# A nanobody on the mixed surface of a Bacteroidota mannose-1-phosphate guanylyltransferase

The nanobody covers a patch where greasy side chains from a strand and a helix sit among charged ones, edged by lysine- and proline-bearing loops. The target is mannose-1-phosphate guanylyltransferase from Bacteroidota, possibly one domain of it. All structures and outcomes described here are computed predictions; none has been measured in the laboratory.

Target sequence: MKPELKYIELKSGFGDTGPAWIGMAEFSKSGRTVYFNGKALKNSNAQGIAGNYYDIESGDEYWVSGIKKNGTDRHWAGGGKVMIDRNVVDLYLSLVDFNMLDKNRFDLVDILPTEKQKFAELENQKLN

Starting nanobody sequence: QVQLVESGGGLVQPGGSLRLSCAASGSLSGMYETGWYRQAPGEQRESVASMYGNVYKEYADSVKGRFTISRDNAKNTVALQMNSLKPEDTAVYYCHAEKYRLDGDEDYWGQGTQVTVSS

Computed backbone of the complex, before any changes:
């Protein structure tokens, strides 16, 4: 499972104004779990109310998607800056149709790789 | 268009070390993947180590704990430190970079550098 650049937004409690990130995400072998920013987000299989993934520990719903070339990943009716991992800025700018980050729309952050091993038992409980 | 040039290959005894370096004509920090592959005579080319988005490092099981991939953004190079070398590590080592594209990924390969581990 190769890591992928994703847009990730917390939906529970926020609608379209919640915290949002752009960063590299890892995946489970099946592809159903996204590991990002210390969290394991499992695919809701279209059963979520506000998001397509949920945090397996908290139950909070998240929206997870690929990157749009025009930088409009957050819904236009929402607002707030998107936190982008400093380590992926050059990759992100290689994908979009602009060549610099607008400081009014983005904050630079540091996002550490997620330790996938800590979630292994929680993810596999459904299989048992 | 990106050109990749490897250096650092050679002959080394088992247990020894080598450091491979790959210089690039274009920015590596904008690549989805930068990494090292190897191919022994009569074998398929296999992934050795990869760095994704300057964030995640992945290694083949056969080299974990012995090989380390790193990137120097100021020099625009990617390196492979190879420790505790074994005869089965003998191969041509290739630098690789991959750029995202909507209609398929674009791959860049170096010419390769020979690593020979022999007593």
């Amino acid at each position: 499972m190769k890591p992928e650049l994703k847009y990730i937004e917390l939906k529970s409690g926020f609608g379209d104004t919640g915290p949002a990130w752009i960063g590299m995400a890892e995946f489970s072998k099946s592809g159903r779990t996204v590991y990002f920013n210390g969290k394991a987000l499992k695919n809701s299989n279209a059963q979520g109310i506000a998001g397509n993934y949920y945090d397996i520990e908290s139950g909070d719903e998240y929206w997870v998607s690929g990157i749009k070339k025009n930088g409009t990943d957050r819904h236009w009716a929402g607002g707030g800056k998107v936190m982008i991992d400093r380590n992926v800025v050059d990759l992100y700018l290689s994908l979009v149709d602009f060549n610099m980050l607008d400081k009014n729309r983005f904050d630079l952050v540091d996002i550490l790789p997620t330790e996938k091993q800590k979630f292994a038992e929680l993810e596999n409980q459904k299989l048992n | 268009q990106v050109q990749l040039v490897e250096s650092g290959g050679g002959l080394v005894q088992p247990g020894g070390s080598l450091r491979l370096s790959c210089a690039a004509s274009g920015s590596l920090s904008g690549m989805y993947e930068t990494g090292w592959y190897r191919q022994a005579p009569g074998e398929q080319r296999e992934s050795v180590a990869s760095m994704y988005g300057n964030v995640y490092k992945e290694y083949a099981d056969s080299v974990k704990g012995r090989f380390t991939i790193s990137r120097d953004n100021a020099k625009n190079t990617v390196a492979l430190q190879m420790n505790s070398l074994k005869p089965e590590d003998t191969a041509v080592y290739y630098c690789h970079a991959e750029k995202y594209r909507l209609d398929g990924d674009e791959d860049y390969w170096g010419q390769g550098t020979q690593v020979t581990v022999s007593s």

Residues are numbered sequentially along each chain, not by an antibody scheme.

On the target, Leu5, Met24 and Glu26 lie in strands, Asp90, Leu91, Ser94 and Leu95 in helices, and Lys2, Pro3, Lys69 and Pro113 in loops. In the starting pose, the binder's CDR1 meets the helix through Ser29, which hydrogen-bonds to Asp90, and Gly30, whose backbone hydrogen-bonds to Ser94. CDR2 lays Tyr52 on Lys2 and Pro3, and Tyr56 on Pro3, Met24, Glu26 and Pro113. CDR3 brings Tyr100 to Leu95 and Leu102 to Lys69.

## Tyr32→Trp

Binder residue Tyr32, in CDR1, hydrogen-bonds through its side chain to the backbone of target Pro3 and rests against Met24. The change replaces it with a larger aromatic residue.

The calculation disfavors this variant strongly, and the parent is kept. The model finds no reliable placement for Trp32, so its contacts cannot be described. The extra bulk may be too much for this site.

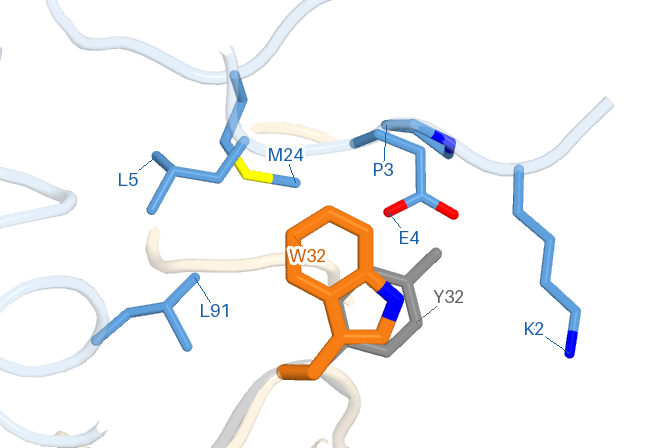
Tyr32→Trp, modelled onto the parent's pose, near target residues Pro3, Met24 and Leu91; the old side chain is gray, the new one orange and the target's residues blue. Here and below, any dashes link polar atoms that lie close in one sampled model; a bond that most other predictions lack is treated as absent in the text.

## Asn54→Gly / Leu102→Phe

In CDR2, Asn54 only grazes target Asn87. In CDR3, Leu102 lies against Lys69. This variant removes the first side chain and makes the second aromatic.

It is more likely to bind, by the model, and becomes the new parent. Gly54 has no lasting contact with the target, while Phe102 keeps Lys69 and adds Leu95. The broader ring probably suits a site with both a lysine chain and a leucine, though the pair does not show how much each change contributes.

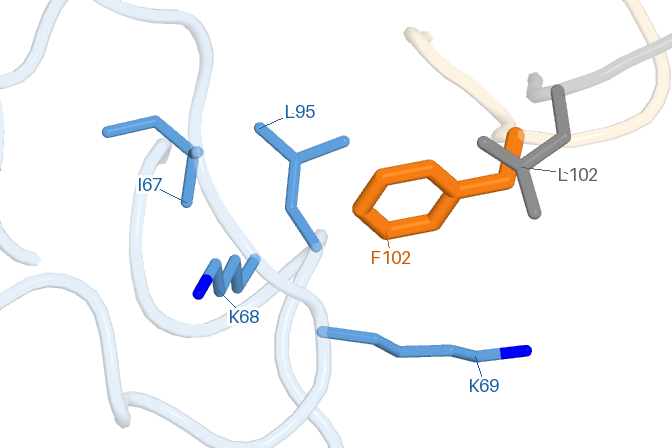
Leu102→Phe beside target residues Ile67, Lys68, Lys69 and Leu95.

## Ser29→Phe / Gly30→Leu / Tyr52→Ala / Tyr56→Trp

These four changes span CDR1 and CDR2. Ser29 hydrogen-bonds to target Asp90 and also pairs backbone to backbone with Leu91; Gly30 makes its backbone hydrogen bond to Ser94. Tyr52 covers Lys2 and Pro3, and Tyr56 covers Pro3, Met24, Glu26 and Pro113.

The result is a large predicted loss, so the parent stands. No dependable pose emerges for the new residues. Ala52 is too small to replace the tyrosine ring over Lys2 and Pro3, which may contribute, but the four effects cannot be separated.

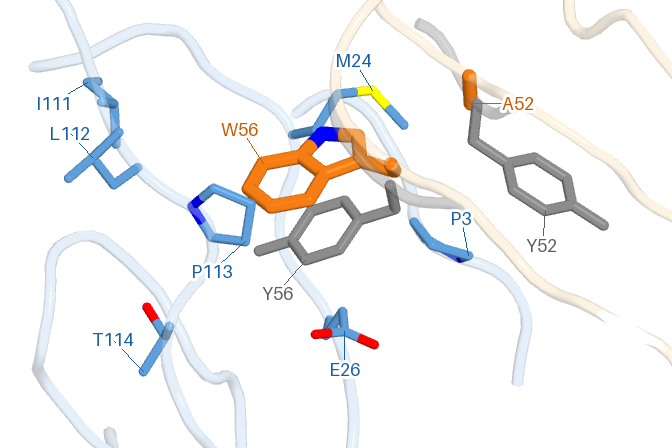
Tyr56→Trp and Tyr52→Ala, modelled onto the parent's pose, near target residues Pro3, Met24, Glu26 and Pro113.

## Tyr52→Leu / Tyr100→Phe

Tyr52 again starts on target Lys2 and Pro3, and Tyr100, in CDR3, sits against Leu95. One change removes an aromatic ring; the other removes only a hydroxyl group.

By the model, this variant is far less likely to bind, and it is not carried forward. Its interface is not predicted with confidence, so neither new side chain has contacts that can be trusted. Losing the ring at position 52 is a possible cause, but the pair leaves the matter open.

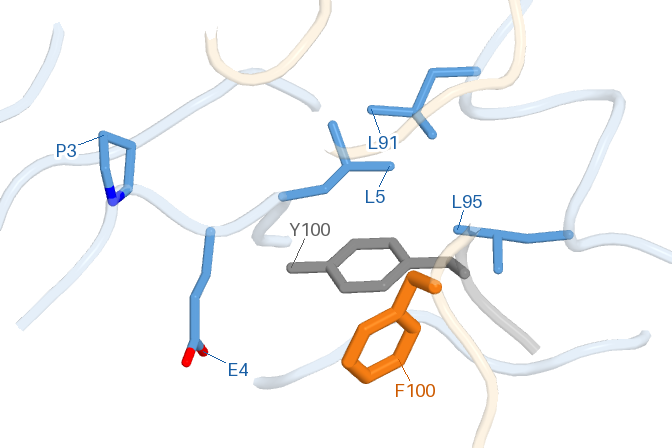
Tyr100→Phe, modelled onto the parent's pose, near target residues Leu5, Leu91 and Leu95.

## Ser27→Tyr / Gly54→Thr

Neither parent residue has a steady contact with the target. Ser27 lies in CDR1, and Gly54 is the residue introduced earlier in CDR2. Both changes add a larger side chain that can hydrogen-bond.

The calculation disfavors the pair by a wide margin, and the parent remains. Yet Thr54 does form hydrogen bonds with target Asn87, to both its side chain and its backbone, and binder Tyr56 gains one to the backbone of Met24. Tyr27 finds nothing steady, and Val55 loses its packing on Met24. These contacts do not explain so large a loss.

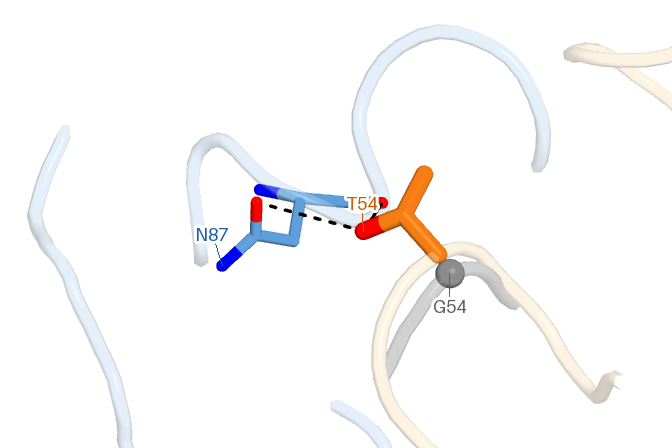
Gly54→Thr beside target residue Asn87.

## Ser27→His / Ser29→Leu / Tyr32→Phe / Phe102→Leu

Ser27 is free of the target. Ser29 holds Asp90 and Leu91, Tyr32 hydrogen-bonds to the backbone of Pro3, and Phe102 spans Lys69 and Leu95. The last change restores the starting residue at position 102.

This variant suffers a large predicted loss and is set aside. The model cannot place the four new residues reliably. Leu29 cannot supply a side-chain hydrogen bond to Asp90, which may be part of the problem, but no single change can be blamed.

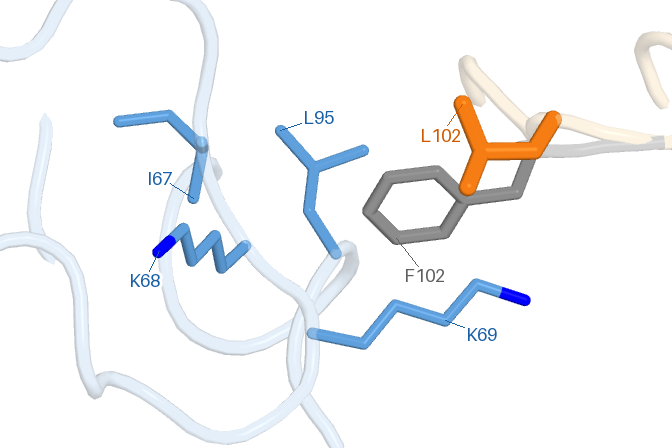
Phe102→Leu beside target residues Ile67, Lys68, Lys69 and Leu95.

## Tyr100→Leu

Tyr100 packs on target Leu95 from CDR3. This single change swaps its polar-tipped ring for a compact, greasy side chain.

A predicted gain follows, and Leu100 joins the parent. Its own contacts with Leu91 and Leu95 are light. Elsewhere, Tyr56 gains a hydrogen bond to the backbone of Met24 and Phe102 extends onto Lys68, while Val55 gives up Met24. A smaller apolar residue may simply fit better beside these leucines.

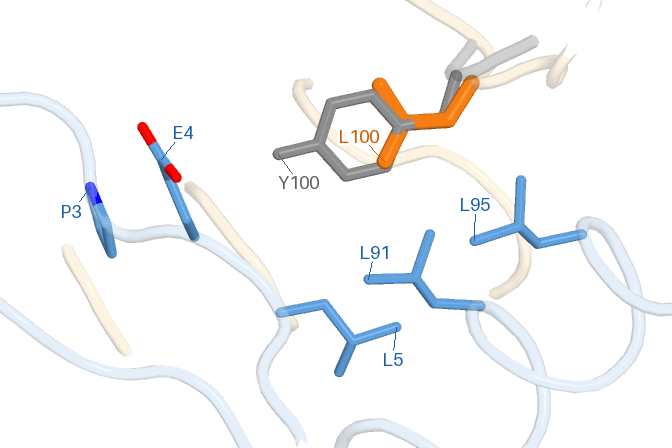
Tyr100→Leu near target residues Leu5, Leu91 and Leu95.

## Ser29→Met / Gly53→Leu / Glu58→Tyr / Leu100→Phe

Ser29 still bonds to target Asp90. Gly53 skims Met24, Asn87 and Val88; Glu58 lightly touches Met1 and Lys2; Leu100 lightly touches Leu91 and Leu95. All four side chains become larger.

The variant is much less likely to bind, by the model, and the parent is unchanged. Again there is no trustworthy arrangement from which to read new contacts. Added bulk at several close points is a plausible difficulty, with no way to tell which one matters most.

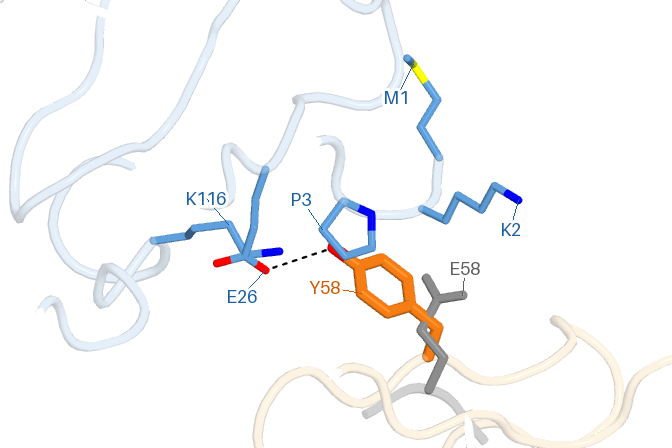
Glu58→Tyr near target residues Met1, Lys2, Pro3 and Glu26.

## Phe102→Ala

By now Phe102 packs on target Ile67, Lys68, Lys69 and Leu95. This single change cuts the side chain back to a methyl group.

The predicted loss is large, and Phe102 stays. Ala102 merely grazes Lys69. The damage spreads to CDR1: the backbone hydrogen bonds from Ser29 to Leu91 and from Gly30 to Ser94 disappear, as does Tyr32's packing on Met24. Because nothing else is altered, the loss traces to position 102, probably because alanine is too small to fill the ring's place.

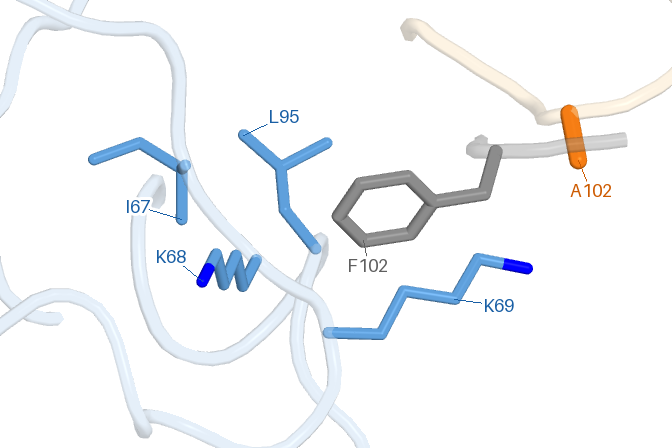
Phe102→Ala beside target residues Ile67, Lys68, Lys69 and Leu95.

## Tyr32→Leu

Tyr32 bonds to the backbone of target Pro3 and packs on Met24. Leucine keeps a greasy side chain here but gives up the hydroxyl and the ring.

The calculation sees essentially no difference, so the parent keeps Tyr32. Leu32 touches Met24 and Leu91, Leu100 now packs on Leu91, and binder Glu98 forms a salt bridge with Lys2. Against that, the bond to Pro3 is gone and Tyr56 no longer packs on Pro3. The new apolar and charged contacts may roughly offset those losses.

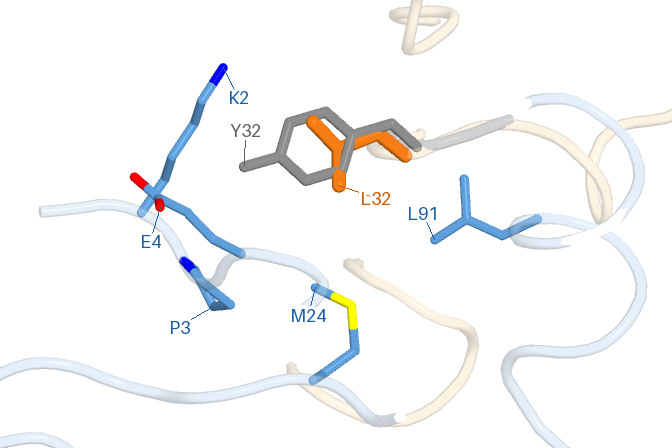
Tyr32→Leu near target residues Lys2, Pro3, Met24 and Leu91.

## Met31→Phe / Tyr56→His / Glu58→Met / Phe102→Tyr

Met31 lightly touches target Leu91, and Glu58 brushes Met1 and Lys2. Tyr56 packs on Pro3, Met24, Glu26 and Pro113 and bonds to the backbone of Met24. Phe102 covers Ile67, Lys68, Lys69 and Leu95.

This combination is strongly disfavored by the calculation, and the parent is retained. His56 gains a hydrogen bond to Glu26 but loses Pro3, Met58 packs on Pro3, and Phe31 finds no steady partner. Tyr102 keeps only Lys69 and Leu95, and the backbone bonds from Ser29 and Gly30 are lost. The added hydroxyl may suit position 102 poorly, though the changes are not separated.

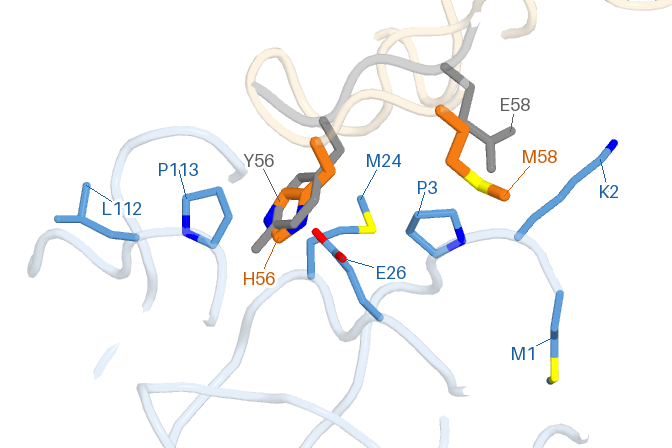
Tyr56→His and Glu58→Met near target residues Met1, Pro3, Met24, Glu26 and Pro113.

## Gly30→Ile / Tyr32→Leu / Gly53→Ala / Asp105→Asn

Gly30 offers target Ser94 a backbone hydrogen bond, Tyr32 holds Pro3 and Met24, and Gly53 lightly touches Met24, Asn87 and Val88. Asp105, in CDR3, has no steady contact. The variant brings back Leu32 alongside three other changes.

It is favored by the calculation, and all four changes enter the parent. Ile30 packs on Asp90 and Ser94, Leu32 on Met24 and Leu91, and Ala53 on Met24; Asn105 just reaches Lys2. Leu100 packs on Leu5 and Leu91, and the Glu98 salt bridge to Lys2 is present. More apolar contact is the likely benefit. Leu32 alone made little difference, so the gain seems to need its companions, but their shares are unknown.

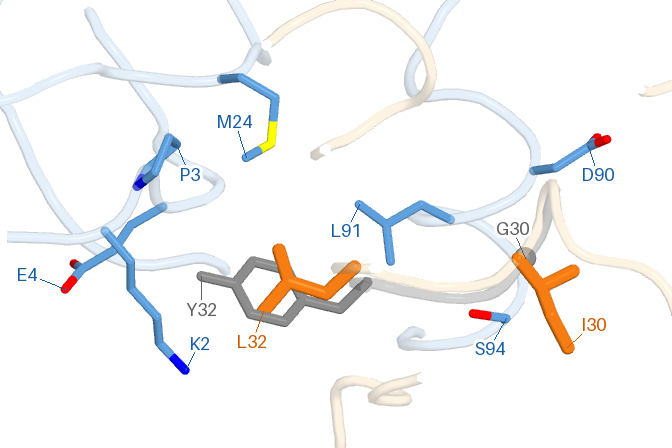
Tyr32→Leu and Gly30→Ile near target residues Met24, Asp90, Leu91 and Ser94.

## Leu32→Gln / Leu100→Tyr

Leu32 packs on target Met24 and Leu91, and Leu100 on Leu5, Leu91 and Leu95. The pair puts a polar side chain at the first position and restores the starting tyrosine at the second.

A large predicted loss results, and both leucines remain. Gln32 only skims Pro3 and Leu91, while Tyr100 keeps Leu95 alone. Polar glutamine is a likely mismatch for the greasy surface, but the two changes are not tested apart here.

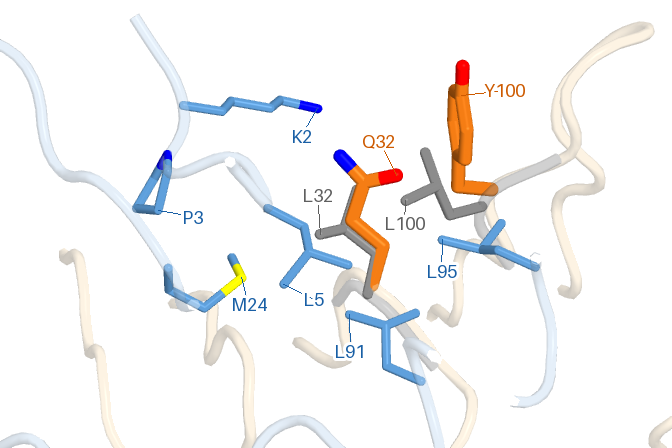
Leu32→Gln and Leu100→Tyr near target residues Leu5, Met24, Leu91 and Leu95.

## Ala53→Gly / Val55→Gly / Leu100→Gln / Asn105→Asp

Ala53 packs on target Met24, Val55 on Asn87, and Leu100 on Leu5, Leu91 and Leu95; Asn105 lightly touches Lys2. Positions 53 and 105 return to their starting residues.

The variant shows a plain predicted loss, smaller than the one before, and is not adopted. Asp105 does form a salt bridge with Lys2, and Tyr56 regains Pro3. However, Gly53 and Gly55 make only slight contacts, and Gln100 keeps just Leu95. The apolar contact given up may outweigh the added charge pairing.

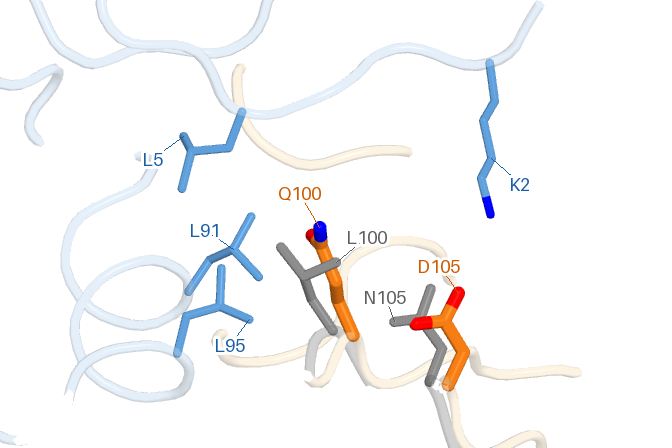
Leu100→Gln and Asn105→Asp near target residues Lys2, Leu5, Leu91 and Leu95.

## Leu32→Met / Tyr52→Phe / Ala53→Asp / Phe102→Met

Leu32 and Ala53 both pack on target Met24, with Leu32 also on Leu91. Tyr52 covers Lys2 and Pro3, and Phe102 covers Ile67, Lys68, Lys69 and Leu95.

By the model, this variant is far less likely to bind, and the parent survives intact. No new contacts can be assigned with confidence. Asp53 would place a charge where alanine meets greasy Met24, one plausible contributor among four.

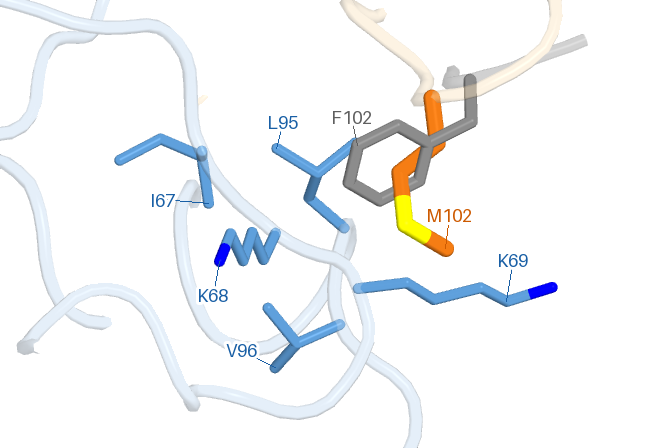
Phe102→Met, modelled onto the parent's pose, near target residues Ile67, Lys68, Lys69 and Leu95.

## The best design overall

The best design is the variant that introduced Ile30, Leu32, Ala53 and Asn105 together, on top of Gly54, Leu100 and Phe102. It is far more likely to bind than the starting nanobody, by the model, and its predicted interface is confident.

Best nanobody sequence: QVQLVESGGGLVQPGGSLRLSCAASGSLSIMLETGWYRQAPGEQRESVASMYAGVYKEYADSVKGRFTISRDNAKNTVALQMNSLKPEDTAVYYCHAEKLRFDGNEDYWGQGTQVTVSS

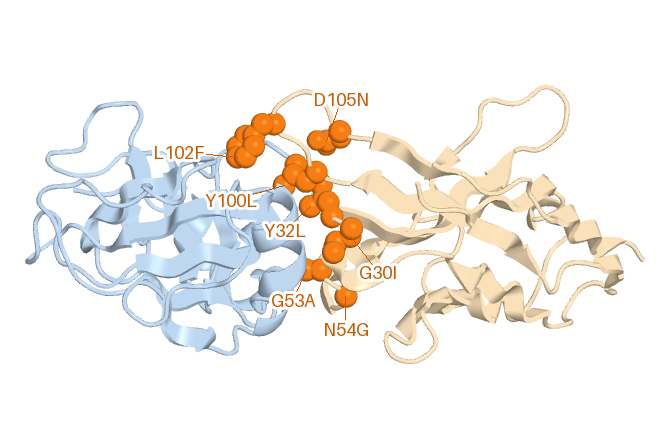
The whole complex, with the target pale blue, the binder pale orange and the side chains that differ from the start shown as orange spheres.

## What this target wants from a binder

The predictions favor an apolar core with polar contacts around it. Position 102 has the clearest lesson: it wants phenylalanine, spread over target Ile67, Lys68, Lys69 and Leu95. Alanine alone brings a large predicted loss there, while leucine, tyrosine and methionine appear only in disfavored groups.

Position 100 favors leucine, beside target Leu5, Leu91 and Leu95. Replacing tyrosine with leucine helps by itself; phenylalanine, tyrosine and glutamine do poorly in later combinations. Position 32 accepts tyrosine or leucine about equally when tested alone, but not tryptophan.

At the helix, a small serine at position 29 can bond to target Asp90, and every group that replaces it with a large apolar residue fares badly. Isoleucine at position 30 and alanine at position 53 belong to the best combination, though neither is proven alone. Tyr52 and Tyr56 are best kept for their broad contacts with Lys2, Pro3, Met24, Glu26 and Pro113; their replacements fail only in company, so this advice is less certain. Glu98 pairs well with Lys2 but is never varied.

The predictions advise against excess bulk at position 32, loss of the ring at position 102, and polar or charged side chains facing the greasy patch. They also caution against counting hydrogen bonds or salt bridges alone: Thr54 and Asp105 each gain such contacts in variants that are disfavored overall.